# Mutating a minibinder against an InsJ-like helix-turn-helix protein

The target is a bacterial protein containing an insertion element IS150 InsJ-like helix-turn-helix domain. Its binding site spans helices and loops, and the binder is an 80-residue, two-helix miniprotein.

Target sequence: MTRTKKPDNDKPERLKQYGALNPHPDKVTEKMFSDSMLDFFDPCDLIQVKYEMLRAVDKEGRSVKQASEAFGFSRPAFYQARAKFKQGGVSGLIKKRPGPKSAHKLTTDVLTFIEEKTEEGEPLRARKLAPLLKEKFGKDVHPRSIERAIARRKKKKE

Starting binder: SNEEMIEFVRWRIDLYFNAMPEIPRLKARIARRMRRAAGESEAAMEELEELMEKLEEEEAIVEEFHELIEELLEELEEEE

Structure prediction before any mutation:
Amino acid sequence: MTRTKKPDNDKPERLKQYGALNPHPDKVTEKMFSDSMLDFFDPCDLIQVKYEMLRAVDKEGRSVKQASEAFGFSRPAFYQARAKFKQGGVSGLIKKRPGPKSAHKLTTDVLTFIEEKTEEGEPLRARKLAPLLKEKFGKDVHPRSIERAIARRKKKKE
Amino acid sequence: SNEEMIEFVRWRIDLYFNAMPEIPRLKARIARRMRRAAGESEAAMEELEELMEKLEEEEAIVEEFHELIEELLEELEEEE
Repeated sequence: MTRTKKPDNDKPERLKQYGALNPHPDKVTEKMFSDSMLDFFDPCDLIQVKYEMLRAVDKEGRSVKQASEAFGFSRPAFYQARAKFKQGGVSGLIKKRPGPKSAHKLTTDVLTFIEEKTEEGEPLRARKLAPLLKEKFGKDVHPRSIERAIARRKKKKE
Repeated sequence: SNEEMIEFVRWRIDLYFNAMPEIPRLKARIARRMRRAAGESEAAMEELEELMEKLEEEEAIVEEFHELIEELLEELEEEE
């Protein structure tokens, strides 16, 4: 069935900007995207396509082979998407990630603790702080994430 | 940046709310077709019942996806 509505001219540009534009929408043969009643299922929307592929296996019991083919992906691409989804939910399906995944671990109370342990004029001791964060907050944070978070806060205060 | 991701996620949420008024309109249109088909065509009634079931299934899938998008926005805003 041919679409009669004008496409949203802004949508493909917005999707591309955030790495969410499917380069091969013609490979999406799943009926949900080709024969849907709602003007919501868009094969160009990479995040939605990936999520629905994972849902088809996890909740509908489709084989990995069947789902990956229907949604236009290889089996390795399916497993990569599933791993990313398990790690970060929907954010893991987005190519561009403005914040690092571990940024959600560095809450305000954690950052305040880091600043209390780092006096003015002292070097940041990220490698020593990482095990303290694990011990005090139960959070497994890489030292580089600590360095980036503190650098961000110092630039904001200047 | 985290702010760019928040803007993108809010835009996704706006897409959802802009699309949702279509659902009651489609349900009403299918219901009107069912009333016209009643007593005239068993095949037409069966087809319309299948369309209503399909629409309800699509609605549930869209709502599930939207809930995950809203959860992502909440997580992003807590990190700010």

The site includes a loop carrying target Met37, Leu38 and Phe40, and helical residues such as target Lys11, Tyr18, Tyr51 and Arg55. All structures and binding effects here are model predictions, so experiments could show something different.

Every mutation is in the binder. Each mutant is built from and compared with the reference, the best design so far, initially the starting binder.

## Tyrosine 16 to tryptophan, glutamate 64 to tyrosine, isoleucine 69 to valine

Q: How does this first mutant fare?

A: It is predicted to bind much worse. Glu64, in helix 2, forms salt bridges with target Arg55 and Lys59 and hydrogen-bonds to target Tyr51, whereas Tyr64 only rests against Tyr51. Trp16 keeps the contact with target Phe40, and Val69 meets target Val90, so the lost charge pairing is the likeliest cost.

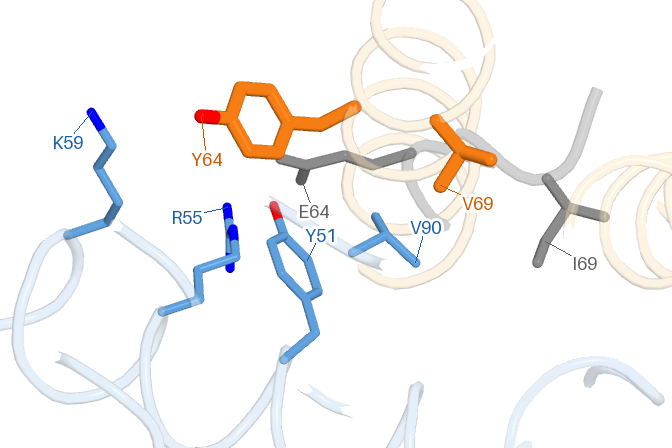
Glutamate 64 to tyrosine and isoleucine 69 to valine near target Tyr51, Arg55, Lys59 and Val90, with old side chains gray, new ones orange and target residues blue. The close-ups each come from a single predicted structure, whose polar contacts are dashed; the text follows the consensus of the predictions, so the two can differ.

## Leucine 15 to glutamate, glutamine replacing glutamate 22, isoleucine 61 to alanine

Q: What follows from these mutations across both helices?

A: The mutant is predicted to bind far more tightly and becomes the reference. Where Leu15 simply lies against target Lys11, Glu15 forms a salt bridge, despite nearby target Asp45. Gln22 keeps a hydrogen bond to the target Asp39 backbone while removing a negative charge beside that acid. Ala61 still contacts target Met32 and Phe41, though no longer Arg55. Any of these could contribute.

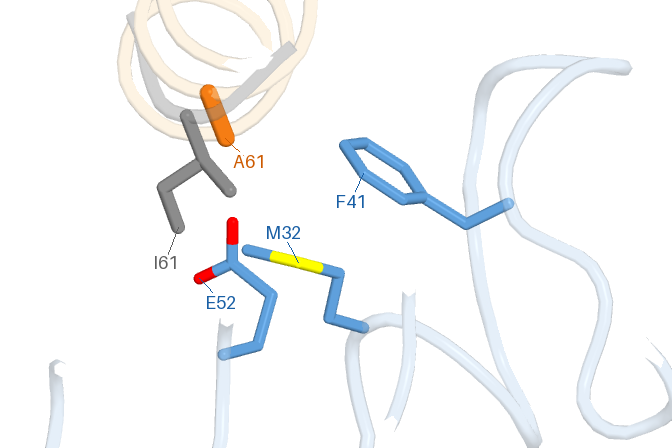
Isoleucine 61 to alanine near target Met32, Phe41 and Glu52, with the old binder overlaid on the new pose.

## Glutamate 15 to serine, glutamate 64 to lysine, leucine 76 to serine

Q: What happens when these glutamates and a leucine are replaced?

A: Predicted binding is much weaker. Ser15 loses the salt bridge to target Lys11. Lys64 cannot pair with the similarly charged target Arg55 and only grazes target Tyr51. Ser76 gives up a marginal contact with target Pro98, which probably matters less.

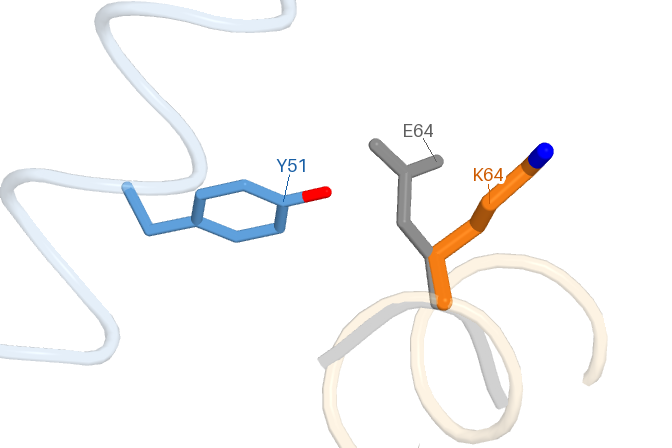
Glutamate 64 to lysine near target Tyr51, with the old binder overlaid on the new pose.

## Isoleucine 23 to methionine, alanine 61 to proline, glutamate 64 to arginine

Q: How does the complex respond to this combination?

A: It is predicted to be strongly destabilized. Arg64 finds a salt bridge with target Glu52 but sits near positive Arg55 and loses Tyr51. Met23 retains target Leu38, and Pro61 retains target Met32 and Phe41, although proline may strain helix 2.

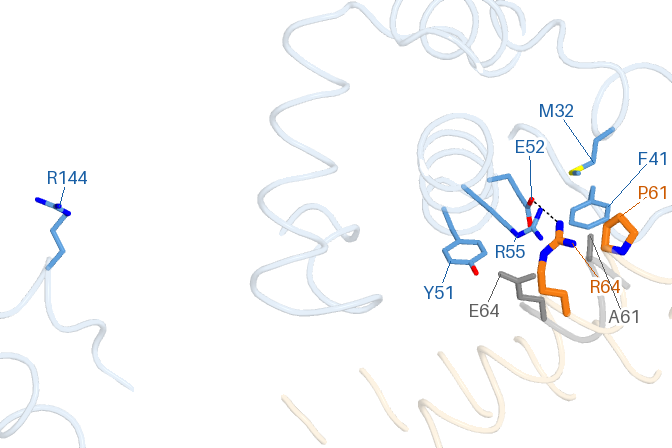
Glutamate 64 to arginine and alanine 61 to proline near target Met32, Phe41, Tyr51, Glu52 and Arg55.

## Tyrosine 16 to methionine, glutamate 58 to tryptophan, glutamate 67 to leucine

Q: What do these hydrophobic side chains do?

A: The mutant is predicted to bind much worse. Glu58 accepts hydrogen bonds from the backbone of target Met37 and Leu38, which tryptophan cannot do. Trp58 instead lies against target Met32, Leu38 and Phe41. The pose shifts, and binder Lys54 loses its bonds to target Asp35. Neither Met16 nor Leu67 makes lasting contact.

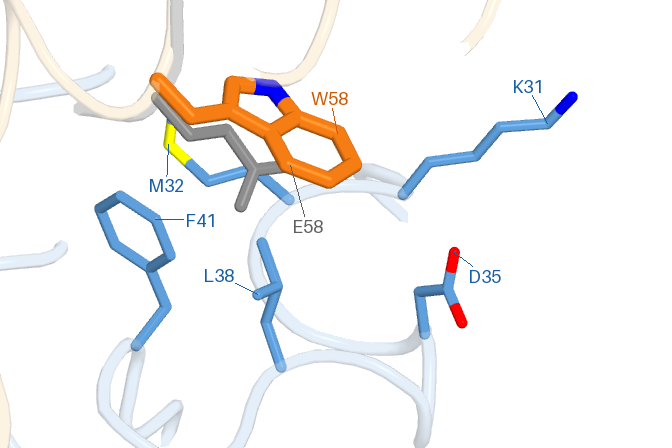
Glutamate 58 to tryptophan near target Met32, Asp35, Leu38 and Phe41, with the old binder overlaid on the new pose.

## Phenylalanine 8 to methionine, glutamine 22 to methionine, glutamate 71 to methionine

Q: How does methionine serve at these positions?

A: It is predicted to destabilize the complex greatly. Phe8, in helix 1, contacts target Tyr18, Ala20 and Ile47, while Met8 keeps only Tyr18. Met22 loses the hydrogen bond to target Asp39, and the pose moves. Position 71 stays off the interface, so the other mutations are likelier causes.

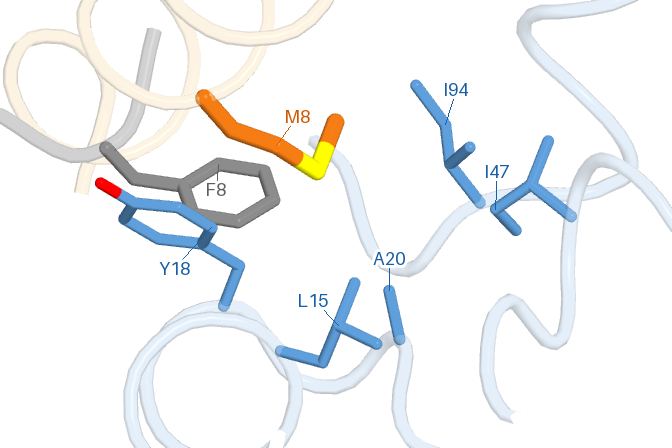
Phenylalanine 8 to methionine near target Leu15, Tyr18, Ala20 and Ile47.

## Tyrosine 16 to phenylalanine, glutamate 67 to arginine, glutamate 75 to phenylalanine

Q: What is the effect of adding phenylalanines and an arginine?

A: The mutant is predicted to bind more weakly. Its mutated sites explain little: Phe16 brushes target Phe40 as Tyr16 does, and positions 67 and 75 have no steady partner before or after. Binder Glu64 does lose its salt bridge with target Arg55, perhaps an indirect cost.

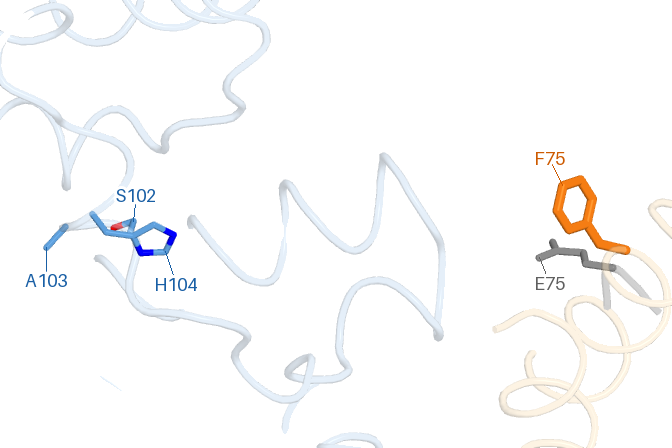
Glutamate 75 to phenylalanine near target Ser102, Ala103 and His104.

## Glutamate 15 to glutamine, glutamate 78 to alanine, glutamate 79 to alanine

Q: What does neutralizing these glutamates do?

A: Binding is predicted to be worse. Gln15 resembles glutamate in shape but cannot form the salt bridge with target Lys11. Positions 78 and 79, near the binder's end, make no steady contact in either design, which points toward the charge at 15.

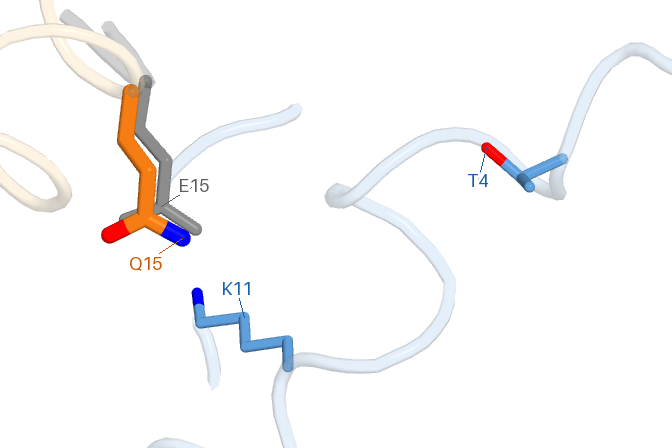
Glutamate 15 to glutamine near target Thr4 and Lys11.

## Glutamate 15 to aspartate, lysine 54 to glutamine, glutamate 64 to glutamine

Q: How do these polar exchanges compare with the reference?

A: They are predicted to destabilize the complex. Asp15 still pairs with target Lys11. Gln54 gains a hydrogen bond to target Lys31 but loses the salt bridge with Asp35. Gln64 hydrogen-bonds to target Arg55 and lets go of Tyr51. Neutral hydrogen bonds may be poor substitutes for charge pairs here.

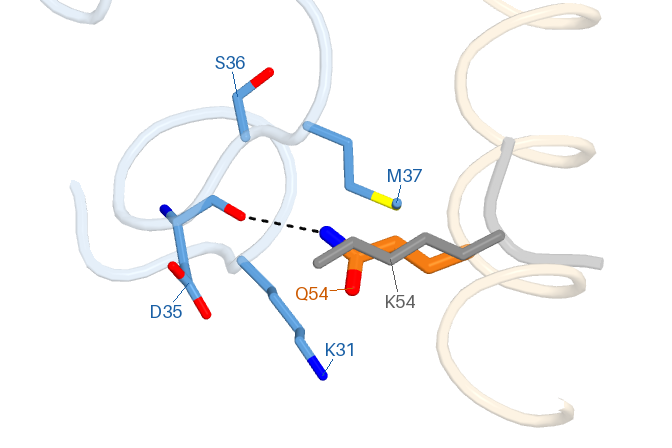
Lysine 54 to glutamine near target Lys31, Asp35, Ser36 and Met37.

## Glutamate 15 to serine, phenylalanine 65 to methionine, glutamate 78 to aspartate

Q: Where does this combination leave binding?

A: It is predicted to be far weaker. Ser15 touches target Phe40 but loses Lys11. Met65 keeps target Phe40 and Gln48 yet misses Ile47, which the phenylalanine ring reaches. Asp78 has no steady partner. Both the lost charge and the lost ring may count.

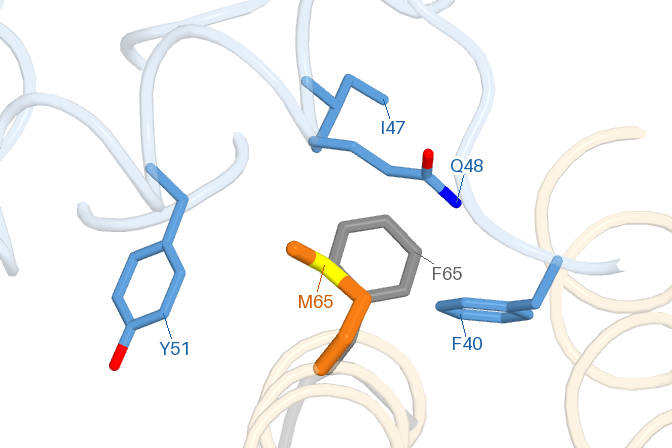
Phenylalanine 65 to methionine near target Phe40, Ile47, Gln48 and Tyr51.

## Methionine 5 to leucine, tryptophan 11 to alanine, leucine 26 to valine

Q: What comes of these mutations in helix 1?

A: The mutant is predicted to bind better and becomes the reference. Met5 contacts target Ile94, while Leu5 adds Tyr18 and Lys96, plus a backbone hydrogen bond to Tyr18. Ala11 gives up tryptophan's contacts with target Lys11, Arg14 and Leu15, but the pose shifts and binder Phe8 takes over Arg14 and Leu15. Removing bulk may let the helix settle differently, though no mutation is tested alone. Val26, like Leu26, only skims the target.

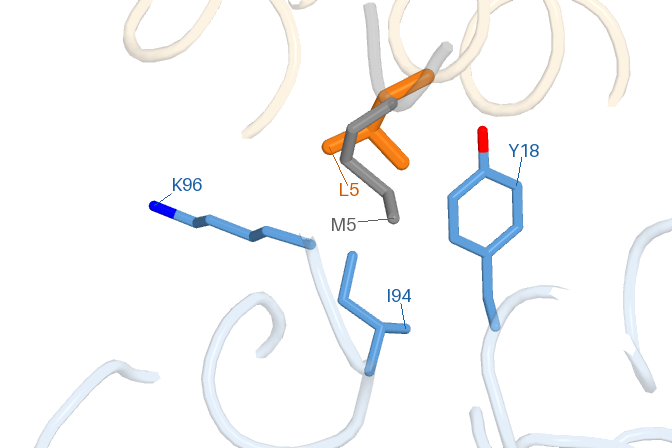
Methionine 5 to leucine near target Tyr18, Ile94 and Lys96.

## Glutamate 15 to tryptophan, lysine 54 to methionine, alanine 61 to tyrosine

Q: How does this set affect the complex?

A: The mutant is predicted to bind far worse, and no reliable pose emerges, so its contacts are unknown. It removes the charges that pair with target Lys11 and Asp35, and Tyr61 may crowd target Met32 and Phe41.

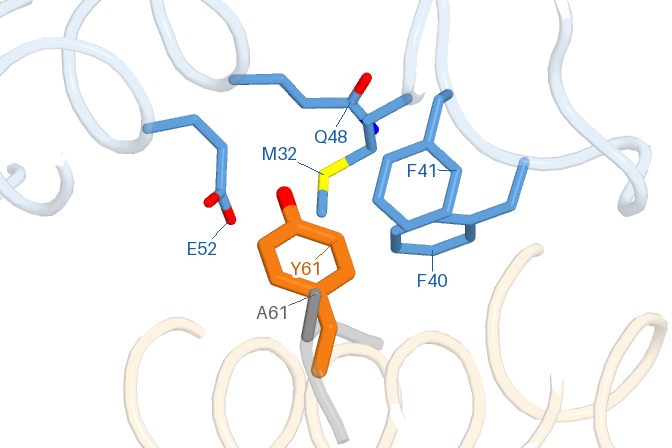
Alanine 61 to tyrosine near target Met32, Phe40 and Phe41, with the mutant overlaid on the reference's pose.

## Phenylalanine 8 to tyrosine, glutamate 58 to arginine, phenylalanine 65 to leucine

Q: What results from replacing these phenylalanines and a glutamate?

A: A large destabilization is predicted, and the binder's placement is uncertain. In the reference, both rings meet target Ile47, and Glu58 hydrogen-bonds to target Ser36 and the adjoining backbone. Arginine cannot accept those bonds, but the ring mutations could also be responsible.

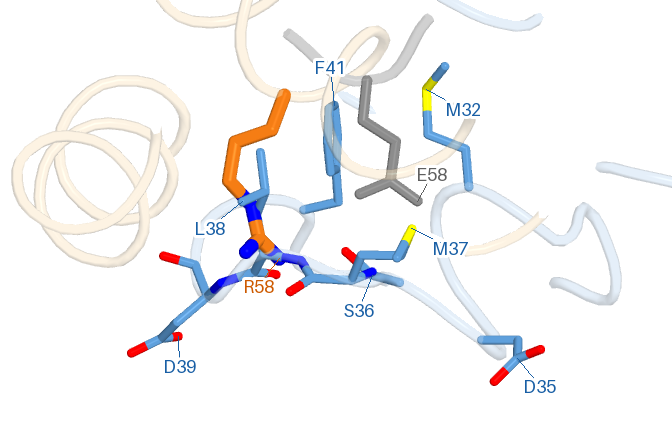
Glutamate 58 to arginine near target Ser36, Met37 and Leu38, with the mutant overlaid on the reference's pose.

## Glutamate 4 to aspartate, leucine 5 to arginine, isoleucine 30 to leucine

Q: How does this helix 1 mutant compare?

A: It is predicted to bind more weakly. Arg5 only grazes target Tyr18 and loses leucine's packing with Ile94 and Lys96, the likeliest cause. The backbone hydrogen bond at position 4 moves from target Arg14 to Tyr18, and position 30 stays marginal.

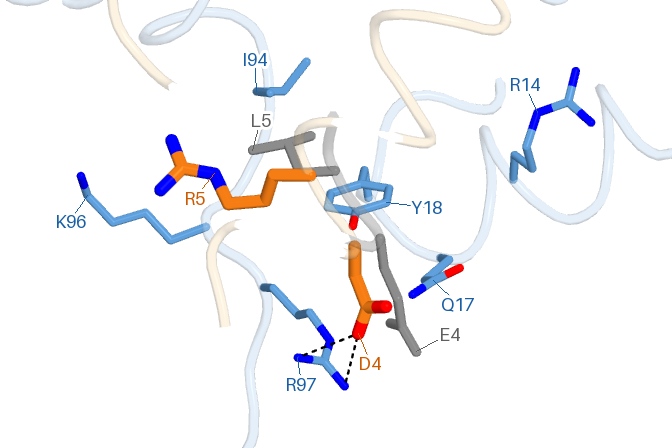
Leucine 5 to arginine and glutamate 4 to aspartate near target Arg14, Tyr18, Ile94 and Lys96.

## Glutamate 15 to aspartate, tyrosine 16 to glutamine, glutamate 64 to glutamine

Q: What happens with an aspartate and these glutamines?

A: The mutant is predicted to bind much worse. The shorter Asp15 keeps its salt bridge but no longer packs against target Lys11 or Phe40, although Gln16 contacts Phe40. Gln64 loses its bonds to target Tyr51 and Arg55. Length at 15 and charge at 64 may both matter.

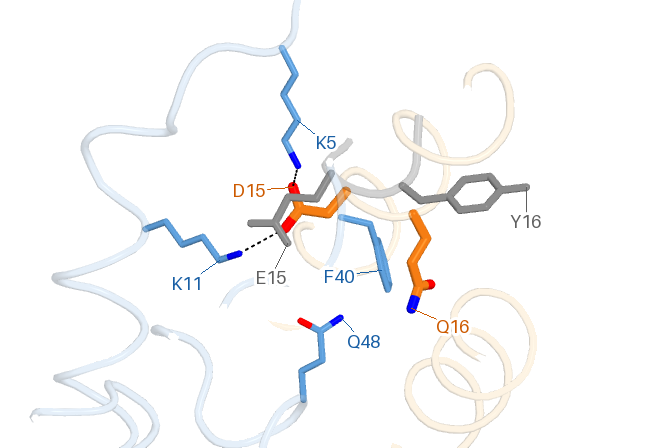
Glutamate 15 to aspartate and tyrosine 16 to glutamine near target Lys11, Phe40 and Gln48.

## Glutamate 15 to glutamine, leucine 51 to methionine, lysine 54 to glutamine

Q: What do these glutamines and a methionine do?

A: Predicted binding is weaker. Gln15 hydrogen-bonds to the target Phe40 backbone and Gln54 to target Lys31, but the salt bridges with target Lys11 and Asp35 disappear, probably outweighing those gains. Met51 preserves the contact with target Met37.

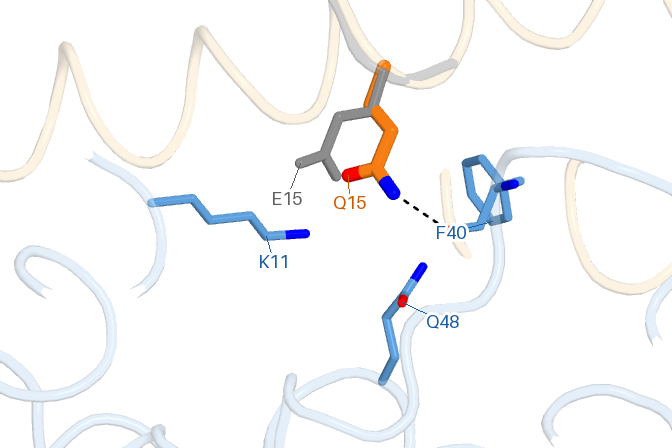
Glutamate 15 to glutamine near target Lys11, Phe40 and Gln48, with the old binder overlaid on the new pose.

## The best design and what the target wants

The best design carries Leu5, Ala11, Glu15, Gln22, Val26 and Ala61. It is predicted to bind far better than the starting binder, with a confidently modelled interface.

Final binder: SNEELIEFVRARIDEYFNAMPQIPRVKARIARRMRRAAGESEAAMEELEELMEKLEEEEAAVEEFHELIEELLEELEEEE

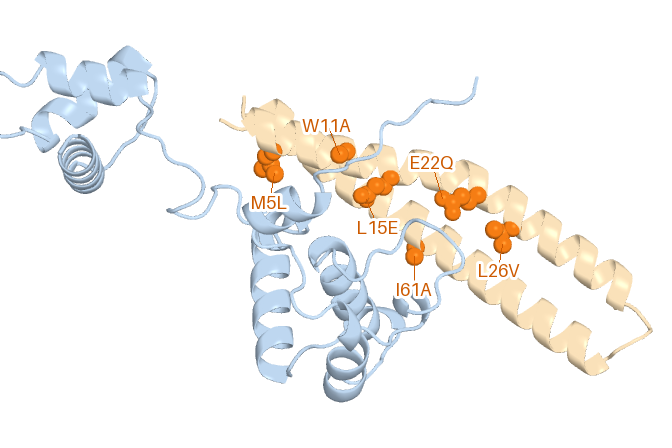
The final complex, with the target pale blue, the binder pale orange and side chains that differ from the start as orange spheres.

Because the mutations come in groups, individual preferences are inferred. The predictions favor matched charges: binder Glu15 at target Lys11, Lys54 at target Asp35, and Glu64 at target Arg55 and Tyr51. They also favor hydrogen bonds to the target's loop backbone from Glu58 and Gln22.

For packing, they favor phenylalanine at binder positions 8 and 65 around target Ile47, and leucine at 5 against target Tyr18 and Ile94. Small alanines are accommodated at 11 and 61.

The predictions disfavor neutralizing the paired charges, positive residues at 5, 58 or 64, tryptophan at 58, and proline or tyrosine at 61.